Designing a minibinder for 5-formyltetrahydrofolate cyclo-ligase

The target is 5-formyltetrahydrofolate cyclo-ligase from Lactobacillales.

Target sequence: MQTKQQVRQQGLAALQRLAQQPANKQQQEAILLQKLIDSAAFQSATVIGMTLNQPIEVATQPIIEATQAAGKRIVVPRTLPKRQMAFYELTPTTVLERSHFGVLEPQITGEPIVPDLMIVPGVVFSLDGWRVGFGGGYYDRYLAAHQMNTVALALKPQQVKVPDWSVDQFDVNLKHIITA

Starting binder: MKALRFMYKFYKMIMGPKAMSFEEFKESMYDFLANGDDEDFSESGLESDNHEDFSFDVLDAIFF

Predicted complex (target, then binder):
């Protein structure tokens, strides 16, 4: 049994090692994308939420392109105070801003939109639907407040069969874990 | 300074080639802590005995 911090540290190190093998990472990302677009969860969704991921994470640009090609709407998050977030539509005309730390966020253009499928980021995912990650503060709060279908895209170093950490009462169980 | 270097280690791992320099990160972090967007964070956490816990809590606020 590990602490969540131990899991985060080990998971980030493993993701960094994979990121230094771009051909391997890209092969896994292609598998994840194909499985996503073939899934019932993706096919039935009309508004898909996702993060503009950092380089260590699954690349989201190919997912954006596939989602647009399927005629579906994309919403991406912007931070709000007290670890809240809101989602705004991503279109070819959406203006992206950089936070203090260089994280891309959409400019506020209207009312926020709640997606019907969320692609949830994380550092480590268990195959039974639990996750550990730095997005846990924002995503756990958002998913507790808004019921929707959820999917994670797990690179090989992000996968464990069952959690080797204590699952908290505030952790949200993800409905689908897609693996590379 | 220990806490800032600890945070930067993981920030740099996540951002990769897009990471700002440590000096830029330090300035942004002090501004973030002073801005009051999240009153649960303060500069005193940088000096705490639990600075690694504080650091991951802050990183959770920076990244989704």

Nothing here is measured; every structure and outcome is a computed prediction.

1. The starting binder, the first baseline, receives two replacements: Met13 to Leu and Met20 to Tyr. Met13 lies against the target's Leu12, Ala13 and Gln16, and Met20 against its Phe101. The variant is predicted to bind much like the baseline, which stays. Leu13 trades Ala13 for Ile56, while Tyr20 hydrogen-bonds to the target backbone at His100 and Gly102, without evident benefit.

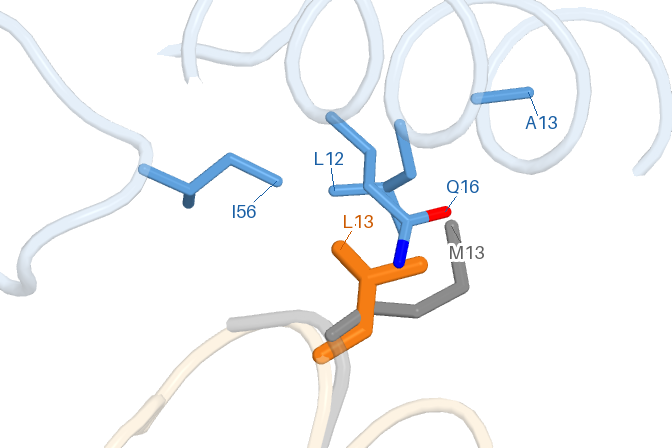
Met13 to Leu near target Leu12, Ala13, Gln16 and Ile56, with the old side chain gray, the new orange and the target blue. Only one of the repeated predictions is pictured each time, with dashes for its possible hydrogen bonds; the text counts only contacts that most of the models share.

2. Next come Ile62 to Phe and Phe64 to Met. Ile62 touches target Phe101; the terminal Phe64 nestles among target Thr51, Pro77, Arg78, Thr79, Met85 and Val103. The prediction is a neutral change, and the baseline stands. Phe62 still meets Phe101, and Met64 keeps Pro77, Thr79 and Met85 while adding Tyr139. A flexible nonpolar chain apparently serves in this pocket.

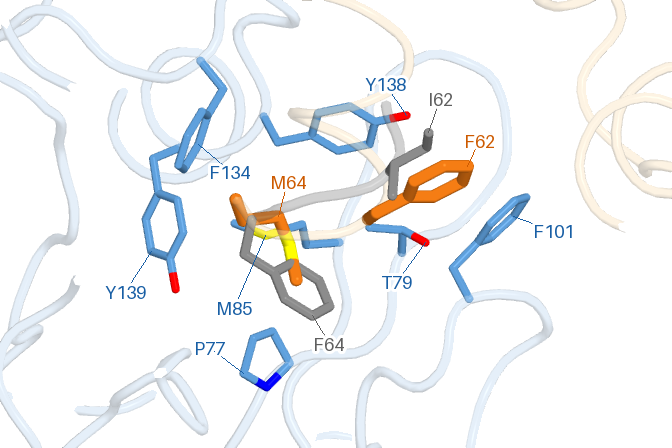
Phe64 to Met and Ile62 to Phe, with target Pro77, Met85 and Phe101.

3. Ser28 to Lys accompanies Leu59 to Tyr. Ser28 sits against target His100 and Phe101, hydrogen-bonding to the His100 backbone; Leu59 grazes target Phe134. With these replacements, the binder is expected to rank below the baseline, so neither is kept. Lys28 retains both neighbors and Tyr59 reaches Arg8, but binder Ile14 and Phe56 each lose a contact. The longer chains may disturb the fit.

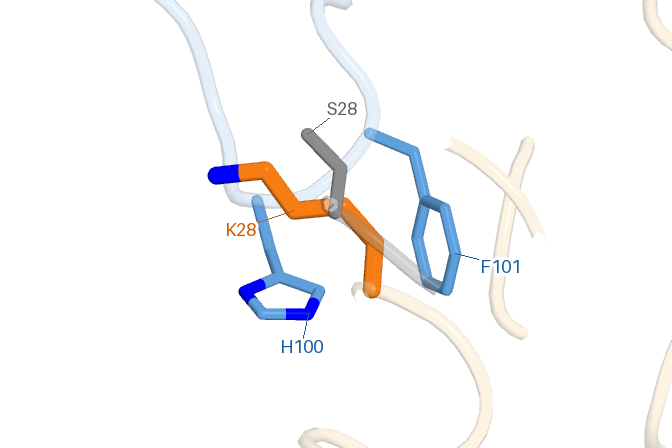
Ser28 to Lys beside target His100 and Phe101.

4. Ser28 to Trp, again beside target His100, is paired with Asp60 to Val. Asp60 forms a salt bridge with target Arg8 and rests on Phe134. Following these replacements, the modelled complex shows severely impaired binding, and both are dropped. No reliable placement of the binder emerges, so crowding by tryptophan or a poor fit of branched valine remains conjecture.

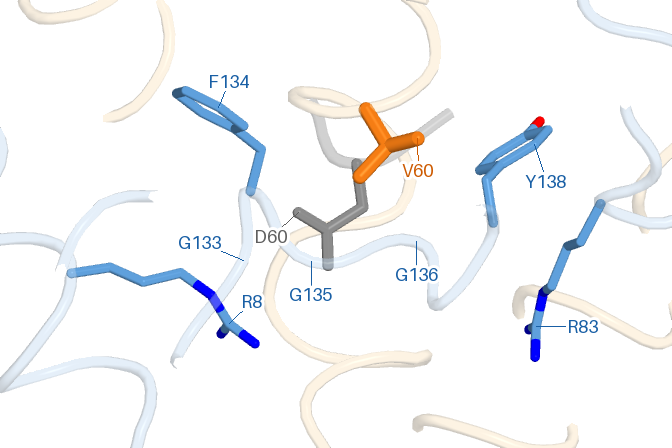
Asp60 to Val near target Arg8, Phe134 and Gly136.

5. This step makes Ile14 to Trp and Phe64 to His. Ile14 fits among target Leu12, Gln54, Ile56 and Phe134, while Phe64 occupies the Pro77 pocket. In short, worse binding is predicted, and the baseline remains. Trp14 keeps only Leu12 and Ile56, and His64 only Pro77, Thr79 and Val103. An oversized ring at 14 or a polar one at 64 could explain the thinner packing.

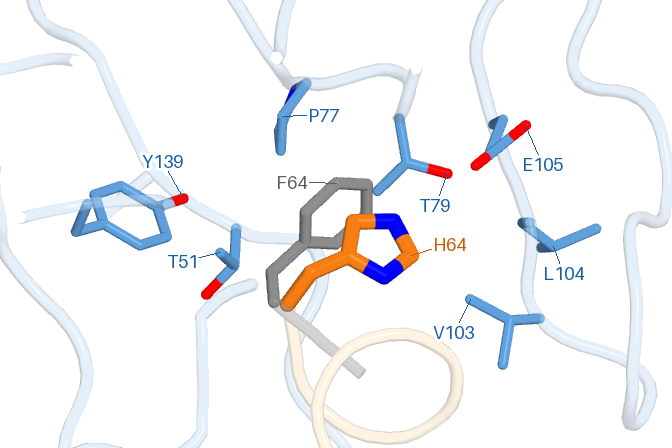
Phe64 to His among target Pro77, Thr79 and Val103.

6. Phe10 to Leu joins Asp60 to Phe. Phe10 covers target Gln9 and Leu12, and Asp60 pairs with target Arg8. In predicted binding, the variant is inferior to the baseline and is set aside. Leu10 makes no lasting contact. Phe60 spreads over Arg8, Leu12, Phe134 and Gly135, but binder Phe56 and Phe64 lose partners, suggesting that its bulk displaces them.

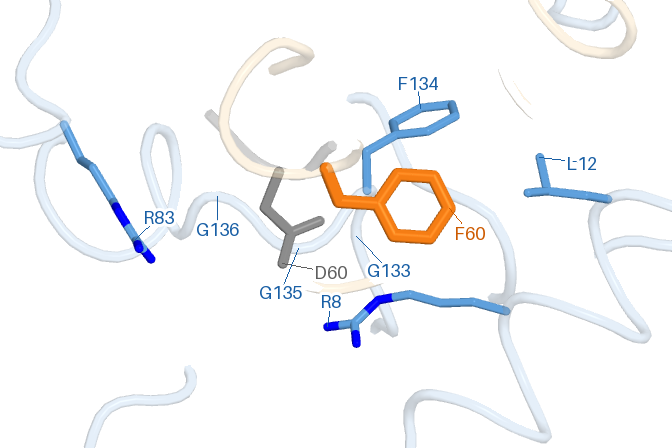
Asp60 to Phe near target Arg8, Leu12 and Phe134.

7. Phe10 to His, over target Gln9 and Leu12, comes with Asn35 to Met, at a loop position with no regular target partner. This binder is predicted to hold the target far more loosely and is not retained. Its position on the target is uncertain. Histidine may be too polar to cover Leu12, though Met35 could also contribute.

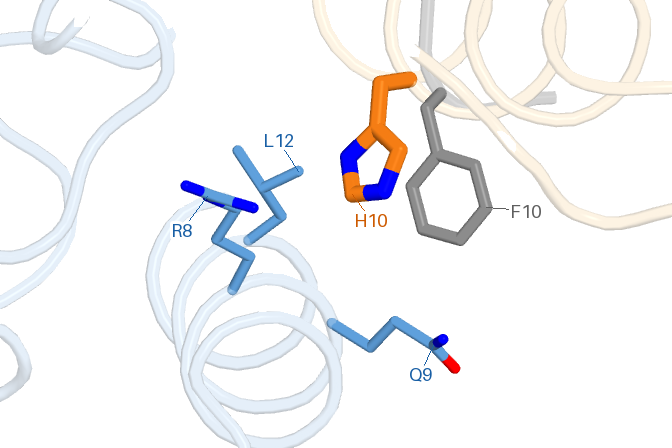
Phe10 to His, laid onto the earlier design's pose, by target Arg8, Gln9 and Leu12.

8. Phe10 to Met, at the same site, is combined with Ala61 to Gly. The Ala61 backbone hydrogen-bonds to target Tyr138. The computed effect is neutral, leaving the baseline in place. Both new residues only brush the target, but binder Phe6 now reaches Gln9 and Asn50 bonds to Gln5, perhaps compensating.

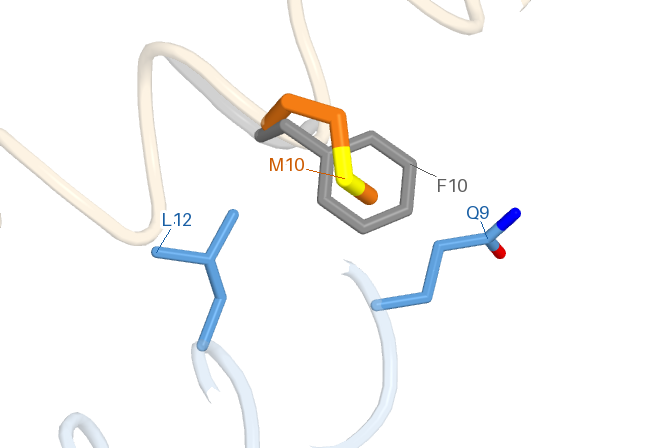
Phe10 to Met beside target Gln9 and Leu12.

9. The replacements are Met29 to Ile and Asp38 to His. Met29, in the second helix, touches target Phe101; Asp38, in a loop, forms a salt bridge with target Arg83. The variant is expected to rank above the baseline and becomes the new one. Ile29 still meets Phe101, while His38 has no consistent partner. Binder Phe6 gains Gln9, Phe56 gains Leu12, and Asp60 exchanges Arg8 for the Gly136 backbone. Stiffer isoleucine may seat the binder better, but neither replacement is tested alone.

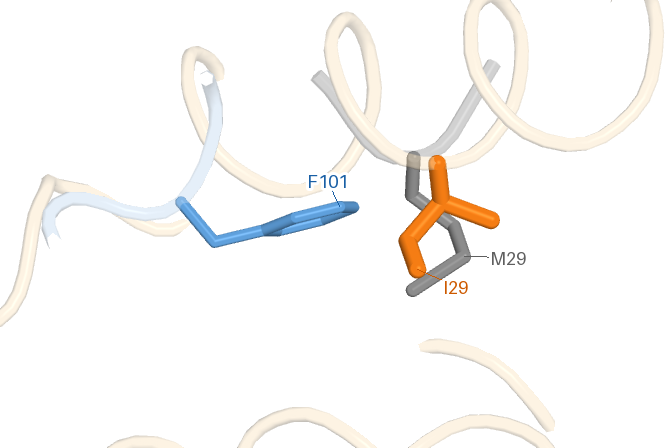
Met29 to Ile against target Phe101.

10. Met20 to Ile is made with Asp60 to Ala. Met20 borders target Phe101, and Asp60 now hydrogen-bonds to the target backbone from Gly136 to Tyr138. The modelled complex shows essentially unchanged binding, so the baseline holds. Ile20 keeps Phe101. Ala60 gives up the hydrogen bonds but still touches Phe134, Gly135 and Tyr138, so the carboxylate seems dispensable.

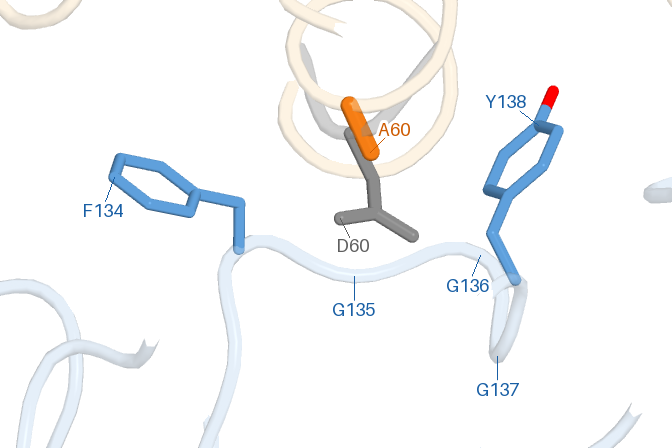
Asp60 to Ala along the target loop from Phe134 to Tyr138.

11. Asp53 to Glu goes with Asp60 to Gly. Asp53 hydrogen-bonds to target Gln5, and Asp60 lies along the target's glycine-rich loop. In brief, better binding is predicted, and both replacements enter the baseline. Glu53 and Gly60 make only glancing contact, while binder Asp57 gains Arg83. Removing a side chain may ease the approach to the loop, although Glu53 could share the credit.

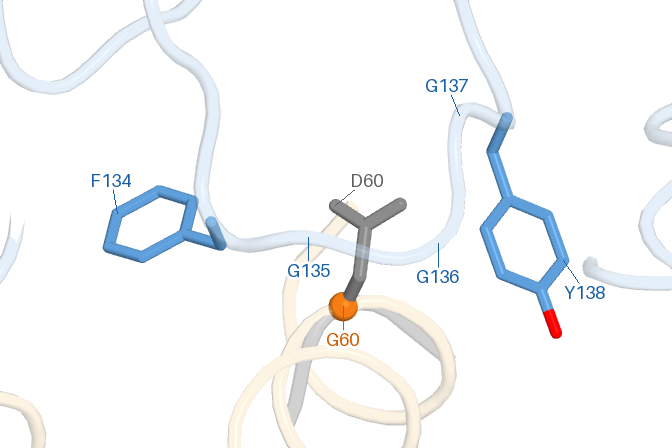
Asp60 to Gly beside target Phe134, Gly135 and Tyr138.

12. Glu24 to Gln and Asp37 to Glu follow. Glu24 has no regular target partner, and Asp37 skims target Pro81. Predicted binding is on par with the baseline, which is retained. Gln24 remains free and the longer Glu37 settles on Pro81, but these peripheral positions seem to matter little.

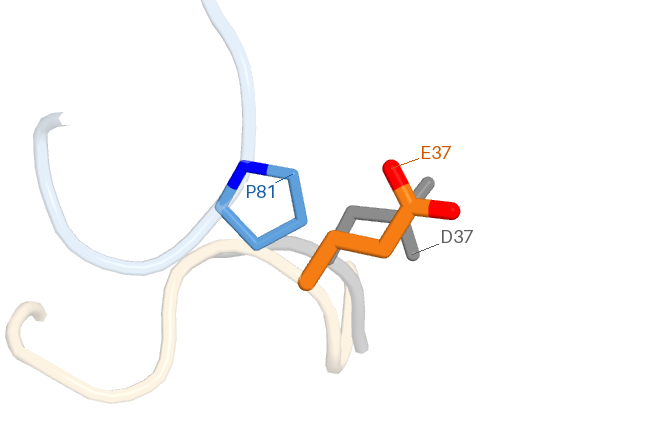
Asp37 to Glu near target Pro81.

13. Met13 to Gln is joined by Lys18 to Met. Met13 contacts target Leu12 and Gln16; Lys18 lies near the similarly charged target Arg98. The binder is predicted to attach more loosely, and the pair is discarded. Met18 removes the repulsion, but Gln13, while hydrogen-bonding to Gln16, loses Leu12. That lost nonpolar contact is the more plausible cost.

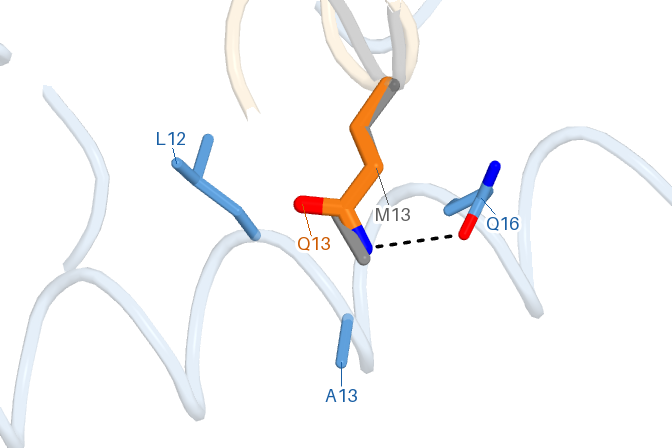
Met13 to Gln by target Leu12, Ala13 and Gln16.

14. Met13 to Ile, over target Leu12 and Gln16, comes with Ala34 to Glu, at a position without a lasting target contact. The prediction is of a neutral change, so the baseline continues. Glu34 finds no partner, and Ile13 preserves both contacts. Together with leucine and glutamine earlier, this suggests that nonpolar character matters more than shape at 13.

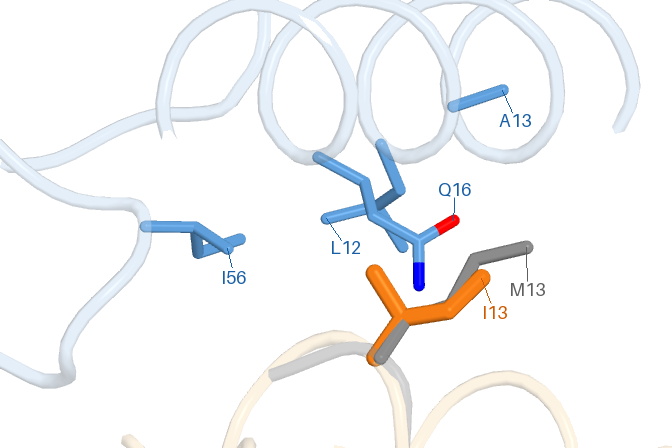
Met13 to Ile by target Leu12, Gln16 and Ile56.

15. Tyr11 to His is paired with Glu52 to Gln. Tyr11 hydrogen-bonds to the backbone of target Phe101, and Glu52 brushes target Gln5 and Gln9. The variant is expected to rank far below the baseline and goes no further. Gln52 still skims Gln9, His11 only grazes Phe101, and binder Ile14 loses Leu12. Histidine is probably too short to replace the tyrosine's hydrogen bond.

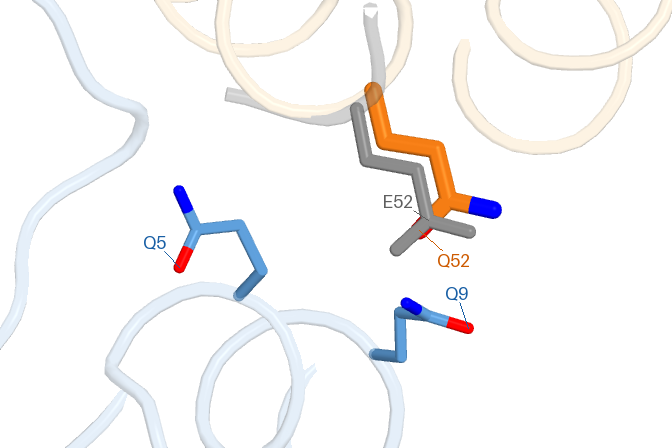
Glu52 to Gln near target Gln5 and Gln9.

16. Glu52 to Gln, near target Gln5 and Gln9, now accompanies Ala61 to Asp. Ala61 rests on target Tyr138. The modelled complex shows impaired binding, and the baseline is kept. Gln52 hydrogen-bonds to Gln5, and Asp61 bonds to Tyr138 and forms a salt bridge with Arg83. Binder Phe41 and Asp57 lose Arg83, however, so the bridge may merely displace existing contacts. Gln52, shared with step 15, may also carry a cost.

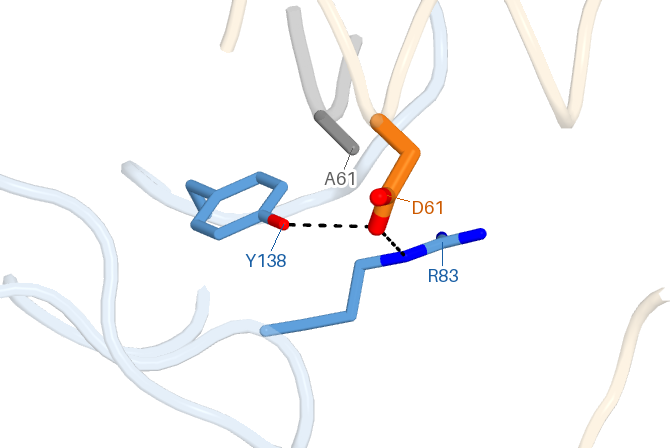
Ala61 to Asp with target Arg83 and Tyr138.

17. Phe6 to Ser comes with Leu59 to Ile. Phe6 lies on target Gln9, and Leu59 lightly touches target Phe134. In short, much worse binding is predicted, and neither is adopted. Ser6 loses its hold, Ile59 still grazes Phe134, and binder Phe64 loses Thr51. These modest changes do not explain so large a drop; the binder's own packing may suffer.

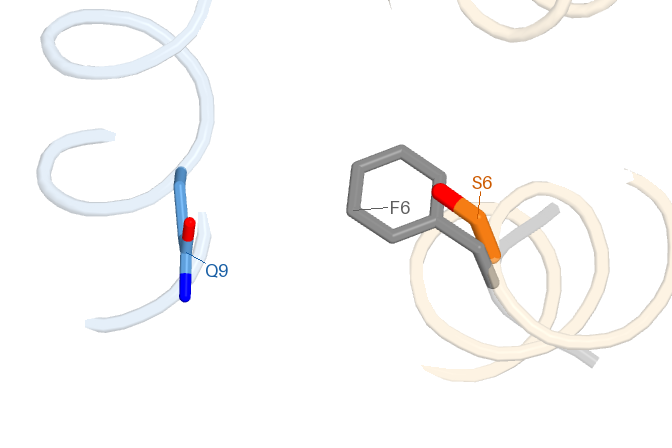
Phe6 to Ser beside target Gln9.

18. Ser28 to Asp is combined with Phe64 to Tyr. Ser28 touches target Phe101, and Phe64 fills the pocket around target Pro77, Met85 and Tyr139. In predicted binding the variant is inferior to the baseline, which stays. Asp28 keeps Phe101; Tyr64 hydrogen-bonds to Glu105 and the Pro77 backbone but loses Thr51 and Arg78. Burying a hydroxyl, or placing a charge beside Phe101, may cost more than these bonds return.

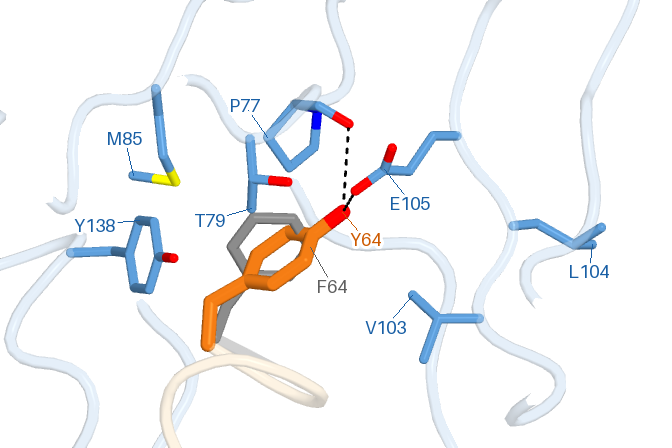
Phe64 to Tyr among target Pro77, Met85 and Glu105.

The best design is that of step 11, carrying Met29 to Ile, Asp38 to His, Asp53 to Glu and Asp60 to Gly. It is predicted to bind far better than the start, with a confidently modelled interface.

Final binder: MKALRFMYKFYKMIMGPKAMSFEEFKESIYDFLANGDHEDFSESGLESDNHEEFSFDVLGAIFF

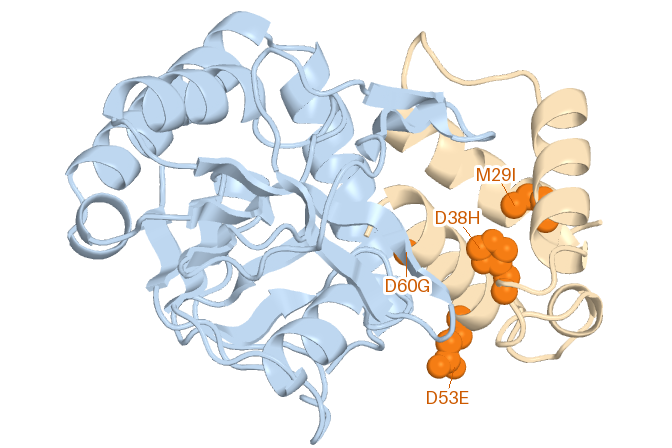
The final complex, target pale blue and binder pale orange, with side chains that differ from the start as orange spheres.

For this target, the predictions favor a largely nonpolar enclosure of its Phe101 by binder Met20, Phe25, Ile29, Phe32 and Ile62, with a small serine at 28 and Tyr11 bonding to the Phe101 backbone. The target's first helix is covered by binder Phe6, Phe10, Phe56, Ile14 and a nonpolar residue at 13. Binder Phe63 meets target Phe134, and the Pro77 pocket suits phenylalanine or methionine at 64. Binder Asp40 and Asp57 pair with target Arg83, while position 60 is best left small, as glycine or alanine.

Since the replacements come in pairs, the cautions are inferences. The predictions disfavor bulk at binder positions 14, 28 and 60, charge at 28 and 61, polar substitutes at 6, 10, 13 and 64, and shortening Tyr11. Extra hydrogen bonds and salt bridges do not by themselves improve predicted binding.